# Shaping a Minibinder for an Oxidized Purine Nucleoside Triphosphate Hydrolase

Our target is an oxidized purine nucleoside triphosphate hydrolase, an enzyme that breaks down damaged nucleotides. The site spans helices and loops, mixing nonpolar side chains with charged, mostly acidic ones.

Target sequence: MSAPVTLCFLLRDGSAGEEVLLGLKKTGFGAGKVVGIGGHVEPGESTVAAICREVAEETSLVVGAMDLIPAGTVAFEFPAKPEWDMFTTVYLCRDFDGEAVESDEITPQWHPVAKLPHAQMWADASHWLPAFLSGERGHWRVVLNDDNETVASSNHTPPRGAVPAENTGS

Starting minibinder, 73 residues: MSEEEKRELLRIFSGVNPKAQELFDQASPELREEMFEFFAGLKKIYDKSKKKGLRFLNGYLEKVRRQVRRENQ

The predicted pose of the binder on its target:
Amino acid sequence: MSAPVTLCFLLRDGSAGEEVLLGLKKTGFGAGKVVGIGGHVEPGESTVAAICREVAEETSLVVGAMDLIPAGTVAFEFPAKPEWDMFTTVYLCRDFDGEAVESDEITPQWHPVAKLPHAQMWADASHWLPAFLSGERGHWRVVLNDDNETVASSNHTPPRGAVPAENTGS
Amino acid sequence: MSEEEKRELLRIFSGVNPKAQELFDQASPELREEMFEFFAGLKKIYDKSKKKGLRFLNGYLEKVRRQVRRENQ
Repeated sequence: MSAPVTLCFLLRDGSAGEEVLLGLKKTGFGAGKVVGIGGHVEPGESTVAAICREVAEETSLVVGAMDLIPAGTVAFEFPAKPEWDMFTTVYLCRDFDGEAVESDEITPQWHPVAKLPHAQMWADASHWLPAFLSGERGHWRVVLNDDNETVASSNHTPPRGAVPAENTGS
Repeated sequence: MSEEEKRELLRIFSGVNPKAQELFDQASPELREEMFEFFAGLKKIYDKSKKKGLRFLNGYLEKVRRQVRRENQ
């Protein structure tokens, strides 16, 4: 049974290229890691309501549902610890208000999309995050090794109704 | 979300800032549904800290005001 999670990757144009807002996790699960902004979806809460709430709580920025771009999902499977299984809905957002402010849980950090801080992130992020930021959409399945940190396998499924591009020379 | 929950959320936040009702009345049906989603999330923040809830409400209502203006163009 997978816990529902949501993430929102806020994007802006920086002087040296596009940047994404991430957060240094200060407390709780994943403390010390750089993570996406978001969290668990509470009972009775939609994913959109959850992301609007989490962005406000963690960064003091304001987003509305009208500003969210659905990117896809990531299903995380932990065969050695199945109670950690998560189903994450991923959004992008370019239209937000305010300035990011440190919270009790997160220190917000703008990072160049071209130089994501993978060494400080969960290992799985390199399998799916660059893809979403480059414009890919769809559904990722990530299976962790028995150490619950390194990736055993990952795969991507295009959005429902999408027609895969054919490799033709014509 | 039930219609009863939507009415209560709007009542609560219109009591905090009357612009919530004013902008809701001007909003398209799609924007109204989005406002209910935001209010549902905001309620959780507001219950823990009225000061933070008010700040986020006011920031959000300014976003809504801009969206209403765009929809009327």

Every structure and outcome here is computed, and none has been confirmed by experiment. We compare each design with the baseline, meaning the best design so far. Mutations always refer to the binder.

## Design 1: I45T and K63M

Q: Binder Ile45 rests against target Arg53 and Glu57, while binder Lys63 forms salt bridges with target Asp67, Asp95 and Asp97. Do I45T and K63M together improve, impair or maintain binding?

A: They are predicted to impair it severely, so we keep the starting design. No reliable bound arrangement emerges. Lost charge pairing and a smaller nonpolar surface are both plausible causes.

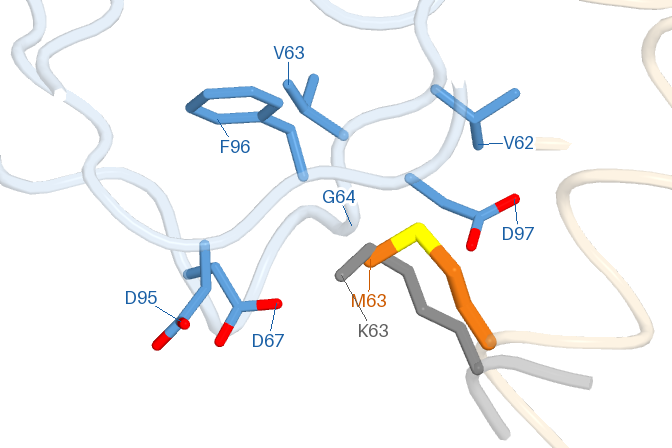
K63M is shown near target Asp67, Asp95 and Asp97, with the old side chain gray, the new one orange and target residues blue. Here and below, any dashes link polar atoms that lie close in one sampled model; the text follows the consensus of the predictions, so the two can differ.

## Design 2: E34D and E37T

Q: Binder Glu34 lies against target Ala65 and Met66, and binder Glu37 hydrogen-bonds to target Ser46. Evaluate E34D with E37T: better binder, worse binder or equivalent?

A: A better binder, by prediction, and our new baseline. Asp34 keeps the old contacts and adds hydrogen bonds to the backbone of target Ala65 and Met66. Thr37 trades the Ser46 bond for contact with target Val48, Ala49 and Ala65. Shorter side chains may fit this surface more closely, though we cannot divide the credit.

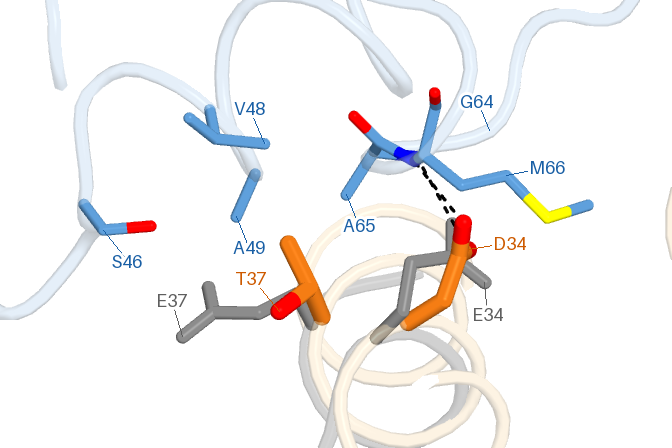
E34D and E37T appear with target Ser46, Val48, Ala49, Ala65 and Met66.

## Design 3: D34W and K44R

Q: Binder Asp34 bonds to the target backbone, while binder Lys44 pairs with target Glu42 and touches Glu45 and Arg53. Is D34W with K44R neutral as far as binding goes?

A: No, it is predicted to be detrimental, and the baseline stays. Trp34 still touches target Ala65 and Met66 but loses the hydrogen bonds. Arg44 adds a salt bridge to target Glu45 and a bond to the Pro43 backbone, yet sits near the positive Arg53. The lost bonds or that repulsion may outweigh the gains.

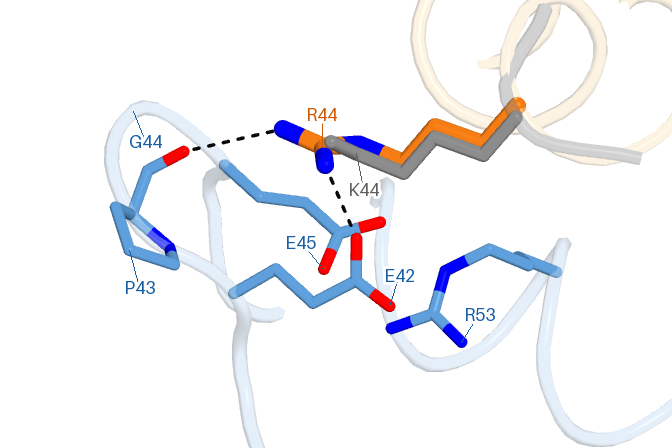
K44R is shown among target Glu42, Pro43, Glu45 and Arg53.

## Design 4: K44W and R66L

Q: Binder Lys44 and Arg66 form salt bridges with target Glu42 and Asp97, respectively. Would you expect K44W with R66L to improve, impair or maintain binding?

A: Modelled binding is greatly impaired, and neither mutation is kept. The binder cannot be placed with confidence, perhaps because both mutations remove a positive charge facing an acidic residue.

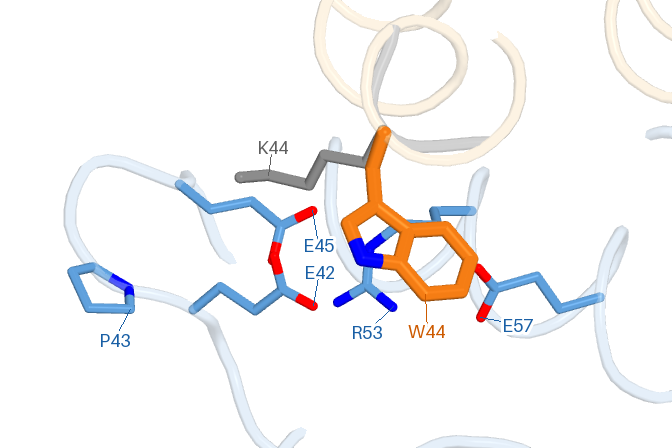
K44W is laid onto the baseline's pose beside target Glu42, Glu45 and Arg53.

## Design 5: F56Y and Q67F

Q: Binder Phe56 sits against target Ala56 and Ser60, and binder Gln67 against target Met66. Do F56Y and Q67F give a better, worse or equivalent binder?

A: A far worse one is predicted, so the baseline holds. Tyrosine's hydroxyl or the new ring at 67 may be hard to accommodate, but we have no dependable complex to inspect.

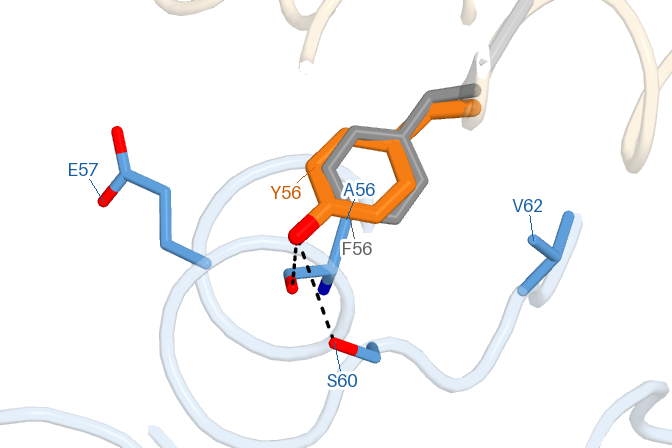
F56Y appears beside target Ala56, Glu57, Ser60 and Val62.

## Design 6: G41N and I45W

Q: Binder Gly41 only grazes target Glu45, Ala49 and Arg53, while binder Ile45 leans on target Arg53 and Glu57. Is G41N with I45W a neutral change?

A: No, predicted binding suffers badly, and we discard the pair. No convincing pose is found. Both mutations add bulk to one helix face, which could hold it away from the target.

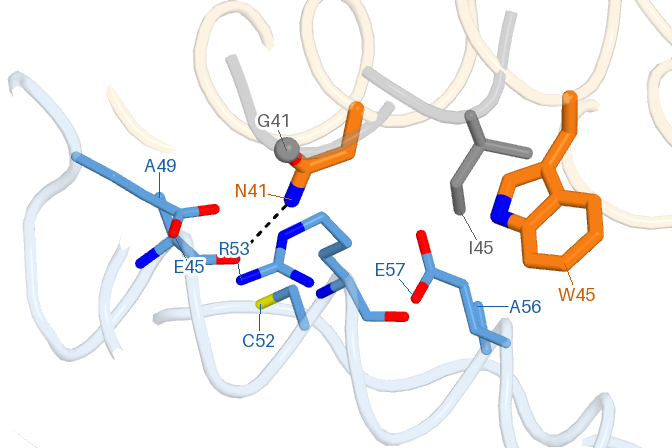
G41N and I45W are shown with target Glu45, Ala49, Arg53 and Glu57.

## Design 7: L31I and D34M

Q: Binder Leu31 touches target Met66, and binder Asp34 bonds to the backbone of target Ala65 and Met66. Will L31I with D34M improve, impair or maintain binding?

A: It is expected to impair binding sharply, leaving the pose uncertain and the baseline unchanged. Methionine cannot reproduce aspartate's hydrogen bonding, a plausible cost, although isoleucine's different branching may also matter.

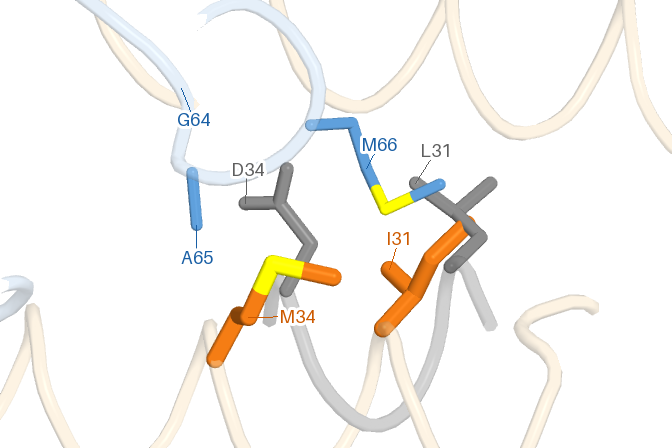
L31I and D34M appear near target Gly64, Ala65 and Met66.

## Design 8: D34T and F56S

Q: Binder Asp34 holds the target backbone at Ala65 and Met66, and binder Phe56 covers target Ala56 and Ser60. Evaluate D34T with F56S: better, worse or equivalent?

A: Much worse in the prediction, with no trustworthy placement, so neither is retained. Threonine lacks the carboxylate and serine gives up the ring's nonpolar surface. Either loss could be responsible.

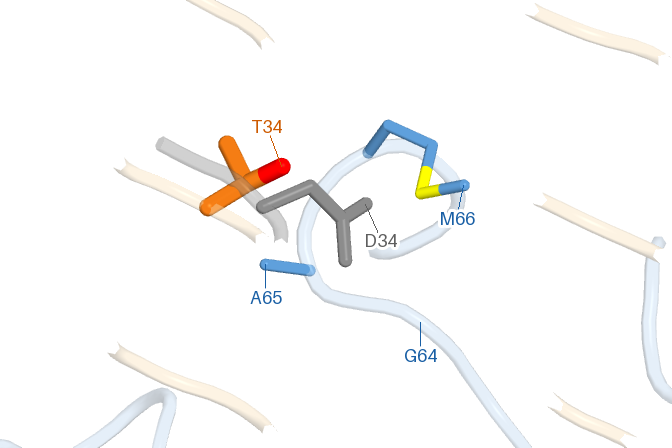
D34T is shown beside target Gly64, Ala65 and Met66.

## Design 9: F36I

Q: Binder Phe36 makes no consistent contact with the target. Is F36I neutral for binding?

A: Yes, it is predicted to be about neutral, and we keep Phe36. Ile36 makes no lasting contact either, which probably explains the tolerance. Binder Asp34 loses its bond to the target Ala65 backbone, without evident cost.

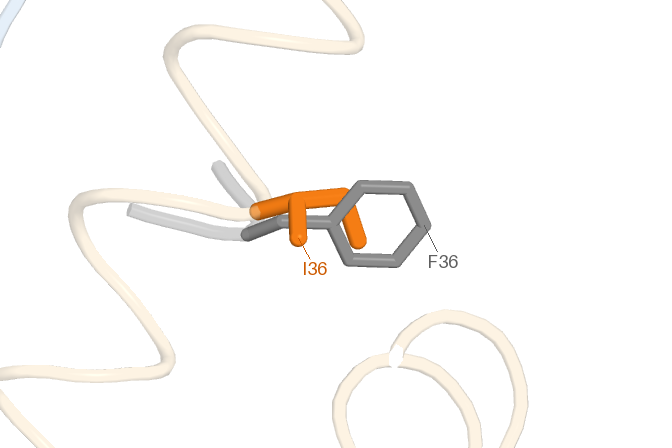
F36I is shown with no target residue close enough to draw.

## Design 10: I45F

Q: Binder Ile45 nestles against target Arg53 and Glu57. Does I45F alone improve, impair or maintain binding?

A: It strongly impairs computed binding, so Ile45 stays. There is no reliable pose, but here a single mutation is responsible. Since phenylalanine is also nonpolar, we can infer that size and shape matter at this position.

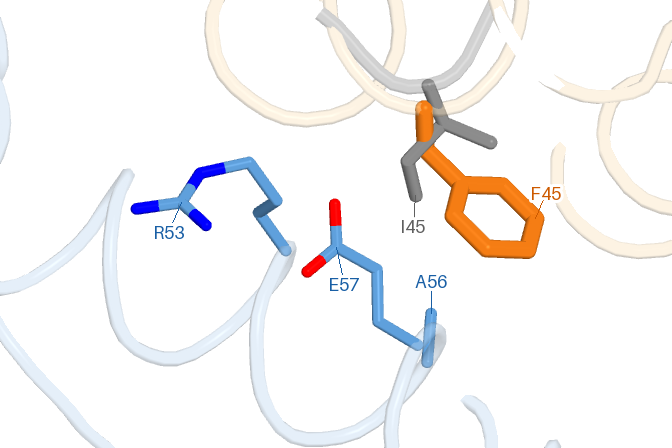
I45F appears with target Arg53, Ala56 and Glu57.

## Design 11: T37F and F56R

Q: Binder Thr37 contacts target Val48, Ala49 and Ala65, and binder Phe56 contacts target Ala56 and Ser60. With T37F and F56R, is the binder better, worse or equivalent?

A: Far worse, as modelled, and the baseline stands. Without a credible complex we can only suggest causes: a ring may crowd position 37, or a charge may suit the largely nonpolar surroundings of position 56 poorly.

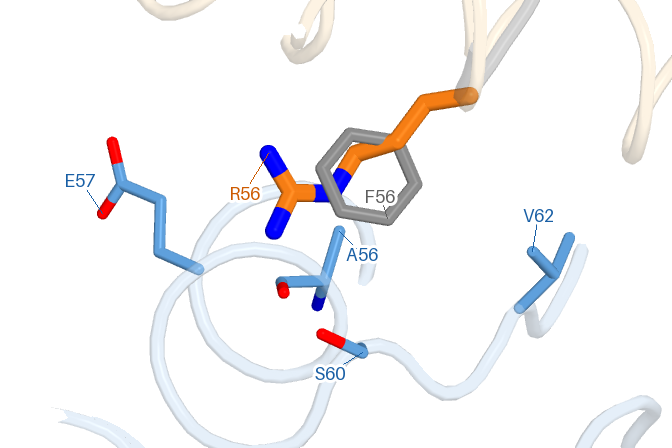
F56R is laid onto the baseline's pose near target Ala56, Ser60 and Val62.

## Design 12: L42I and K63I

Q: Binder Leu42 has no regular target partner, whereas binder Lys63 touches target Val62 and pairs with Asp67, Asp95 and Asp97. Is L42I with K63I neutral?

A: No, it is predicted to be highly detrimental, with no clear bound position, and we drop it. As in design 1, the target's aspartate cluster loses its lysine. That is a likely cause, though neither design changes Lys63 alone.

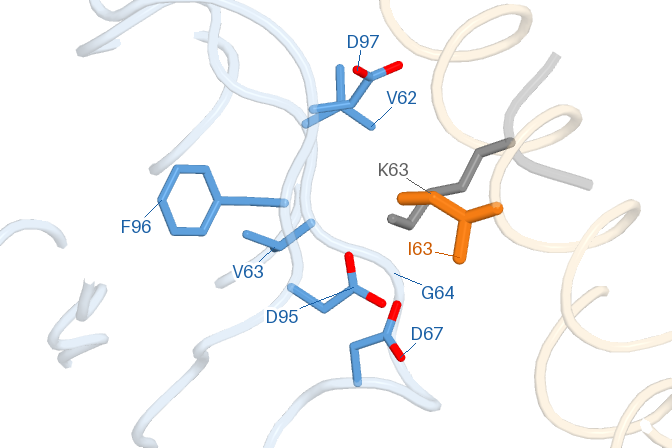
K63I is shown near target Val62, Asp67, Asp95 and Asp97.

## Design 13: I45Q and K48Q

Q: Binder Ile45 lies against target Arg53 and Glu57, and binder Lys48 just brushes that glutamate. Do I45Q and K48Q improve, impair or maintain binding?

A: They impair predicted binding and are not carried forward. Gln45 exchanges the packing for a hydrogen bond to the target Arg53 backbone, and Gln48 finds no steady partner. Binder Lys44 also loses its packing against target Glu45 and Arg53, and binder Lys63 its salt bridge to target Asp97. The new bond apparently cannot repay these losses.

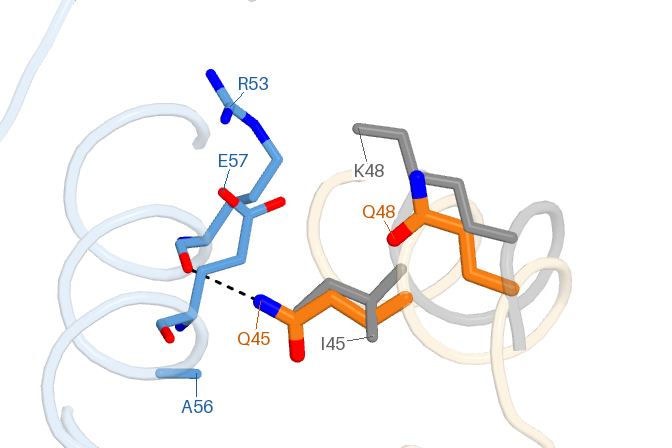
I45Q and K48Q appear beside target Arg53, Ala56 and Glu57.

## Design 14: T37L and A40Q

Q: Binder Thr37 meets target Val48, Ala49 and Ala65, while binder Ala40 has no stable target contact. Evaluate T37L with A40Q: better, worse or equivalent?

A: A far better binder is predicted, and it becomes the baseline. Leu37 rests on target Val48 and Ala65. Gln40 reaches target Ala49 and hydrogen-bonds to the Ser46 side chain and the backbone of Gly44 and Ser46. Binder Phe38 also gains contact with target Val63. Leucine plausibly suits the nonpolar patch and glutamine the neighbouring polar groups, but their contributions are not separated.

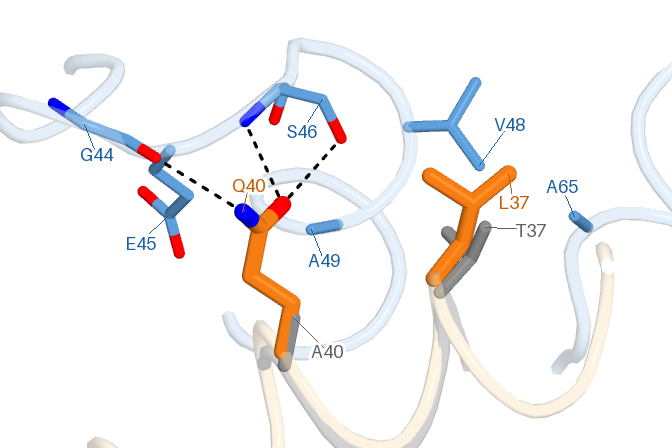
T37L and A40Q are shown with target Gly44, Ser46, Val48, Ala49 and Ala65.

## Design 15: G59I

Q: Binder Gly59 scarcely reaches target Val62 and Asp97. Is G59I neutral as far as binding goes?

A: No, it is predicted to be beneficial, and it joins the baseline. Ile59 packs against both residues, probably filling space that glycine leaves empty. The gain comes even though binder Phe38 loses contact with target Val63, and binder Lys63 with target Val62.

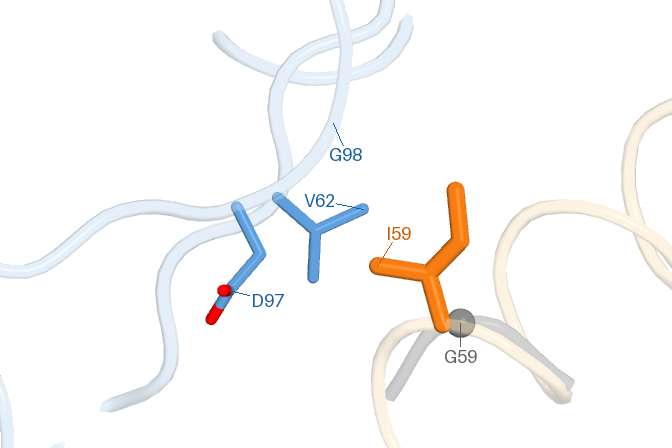
G59I appears near target Val62, Asp97 and Gly98.

## Design 16: F56L

Q: Binder Phe56 now touches target Ala56, Ser60 and Val62. Does F56L improve, impair or maintain binding?

A: It roughly maintains predicted binding, so Phe56 remains. Leu56 keeps target Ala56 and Ser60 but not Val62. Elsewhere, binder Ile45 gains contact with target Ala56, and binder Lys52 with target Glu57. Binder Leu37 and Phe38 lose target Val48 and Cys52, respectively, and binder Gln40 loses its bond to the target Ser46 backbone. These shifts may cancel out.

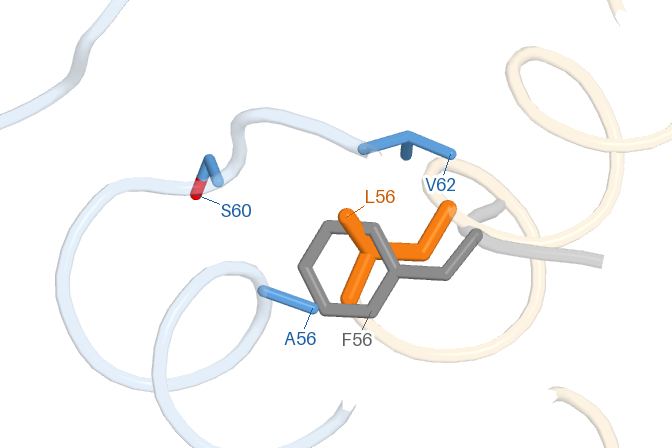
F56L is shown beside target Ala56, Ser60 and Val62.

## What this target wants

The best overall is design 15, predicted to bind far better than the start and with a confidently modelled interface. It differs from the start by E34D, E37L, A40Q and G59I.

Final sequence: MSEEEKRELLRIFSGVNPKAQELFDQASPELREDMFLFFQGLKKIYDKSKKKGLRFLNIYLEKVRRQVRRENQ

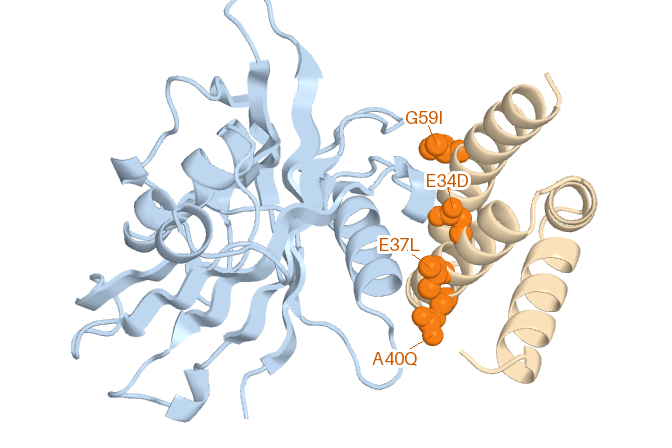
The whole final complex shows the target in pale blue and the binder in pale orange, with side chains that differ from the start as orange spheres.

The predictions favor nonpolar packing from the binder's third and fourth helices. Binder Leu31 meets target Met66, Leu37 meets target Val48, and Ile45 meets target Arg53 and Glu57. Binder Phe38, Phe56, Ile59 and Tyr60 gather around target Val62, and leucine serves about as well at 56.

They also favor hydrogen bonds to the target backbone, from a short aspartate at binder position 34 and a longer glutamine at 40. Positive charges belong opposite the acidic patches: binder Lys44 by target Glu42, Lys63 among target Asp67, Asp95 and Asp97, and Arg66 by target Asp97.

The clearest thing to avoid is an aromatic ring at binder position 45. On the weaker evidence of paired mutations, the predictions also disfavor polar residues at 45 or 56, replacing Asp34, and removing those positive charges.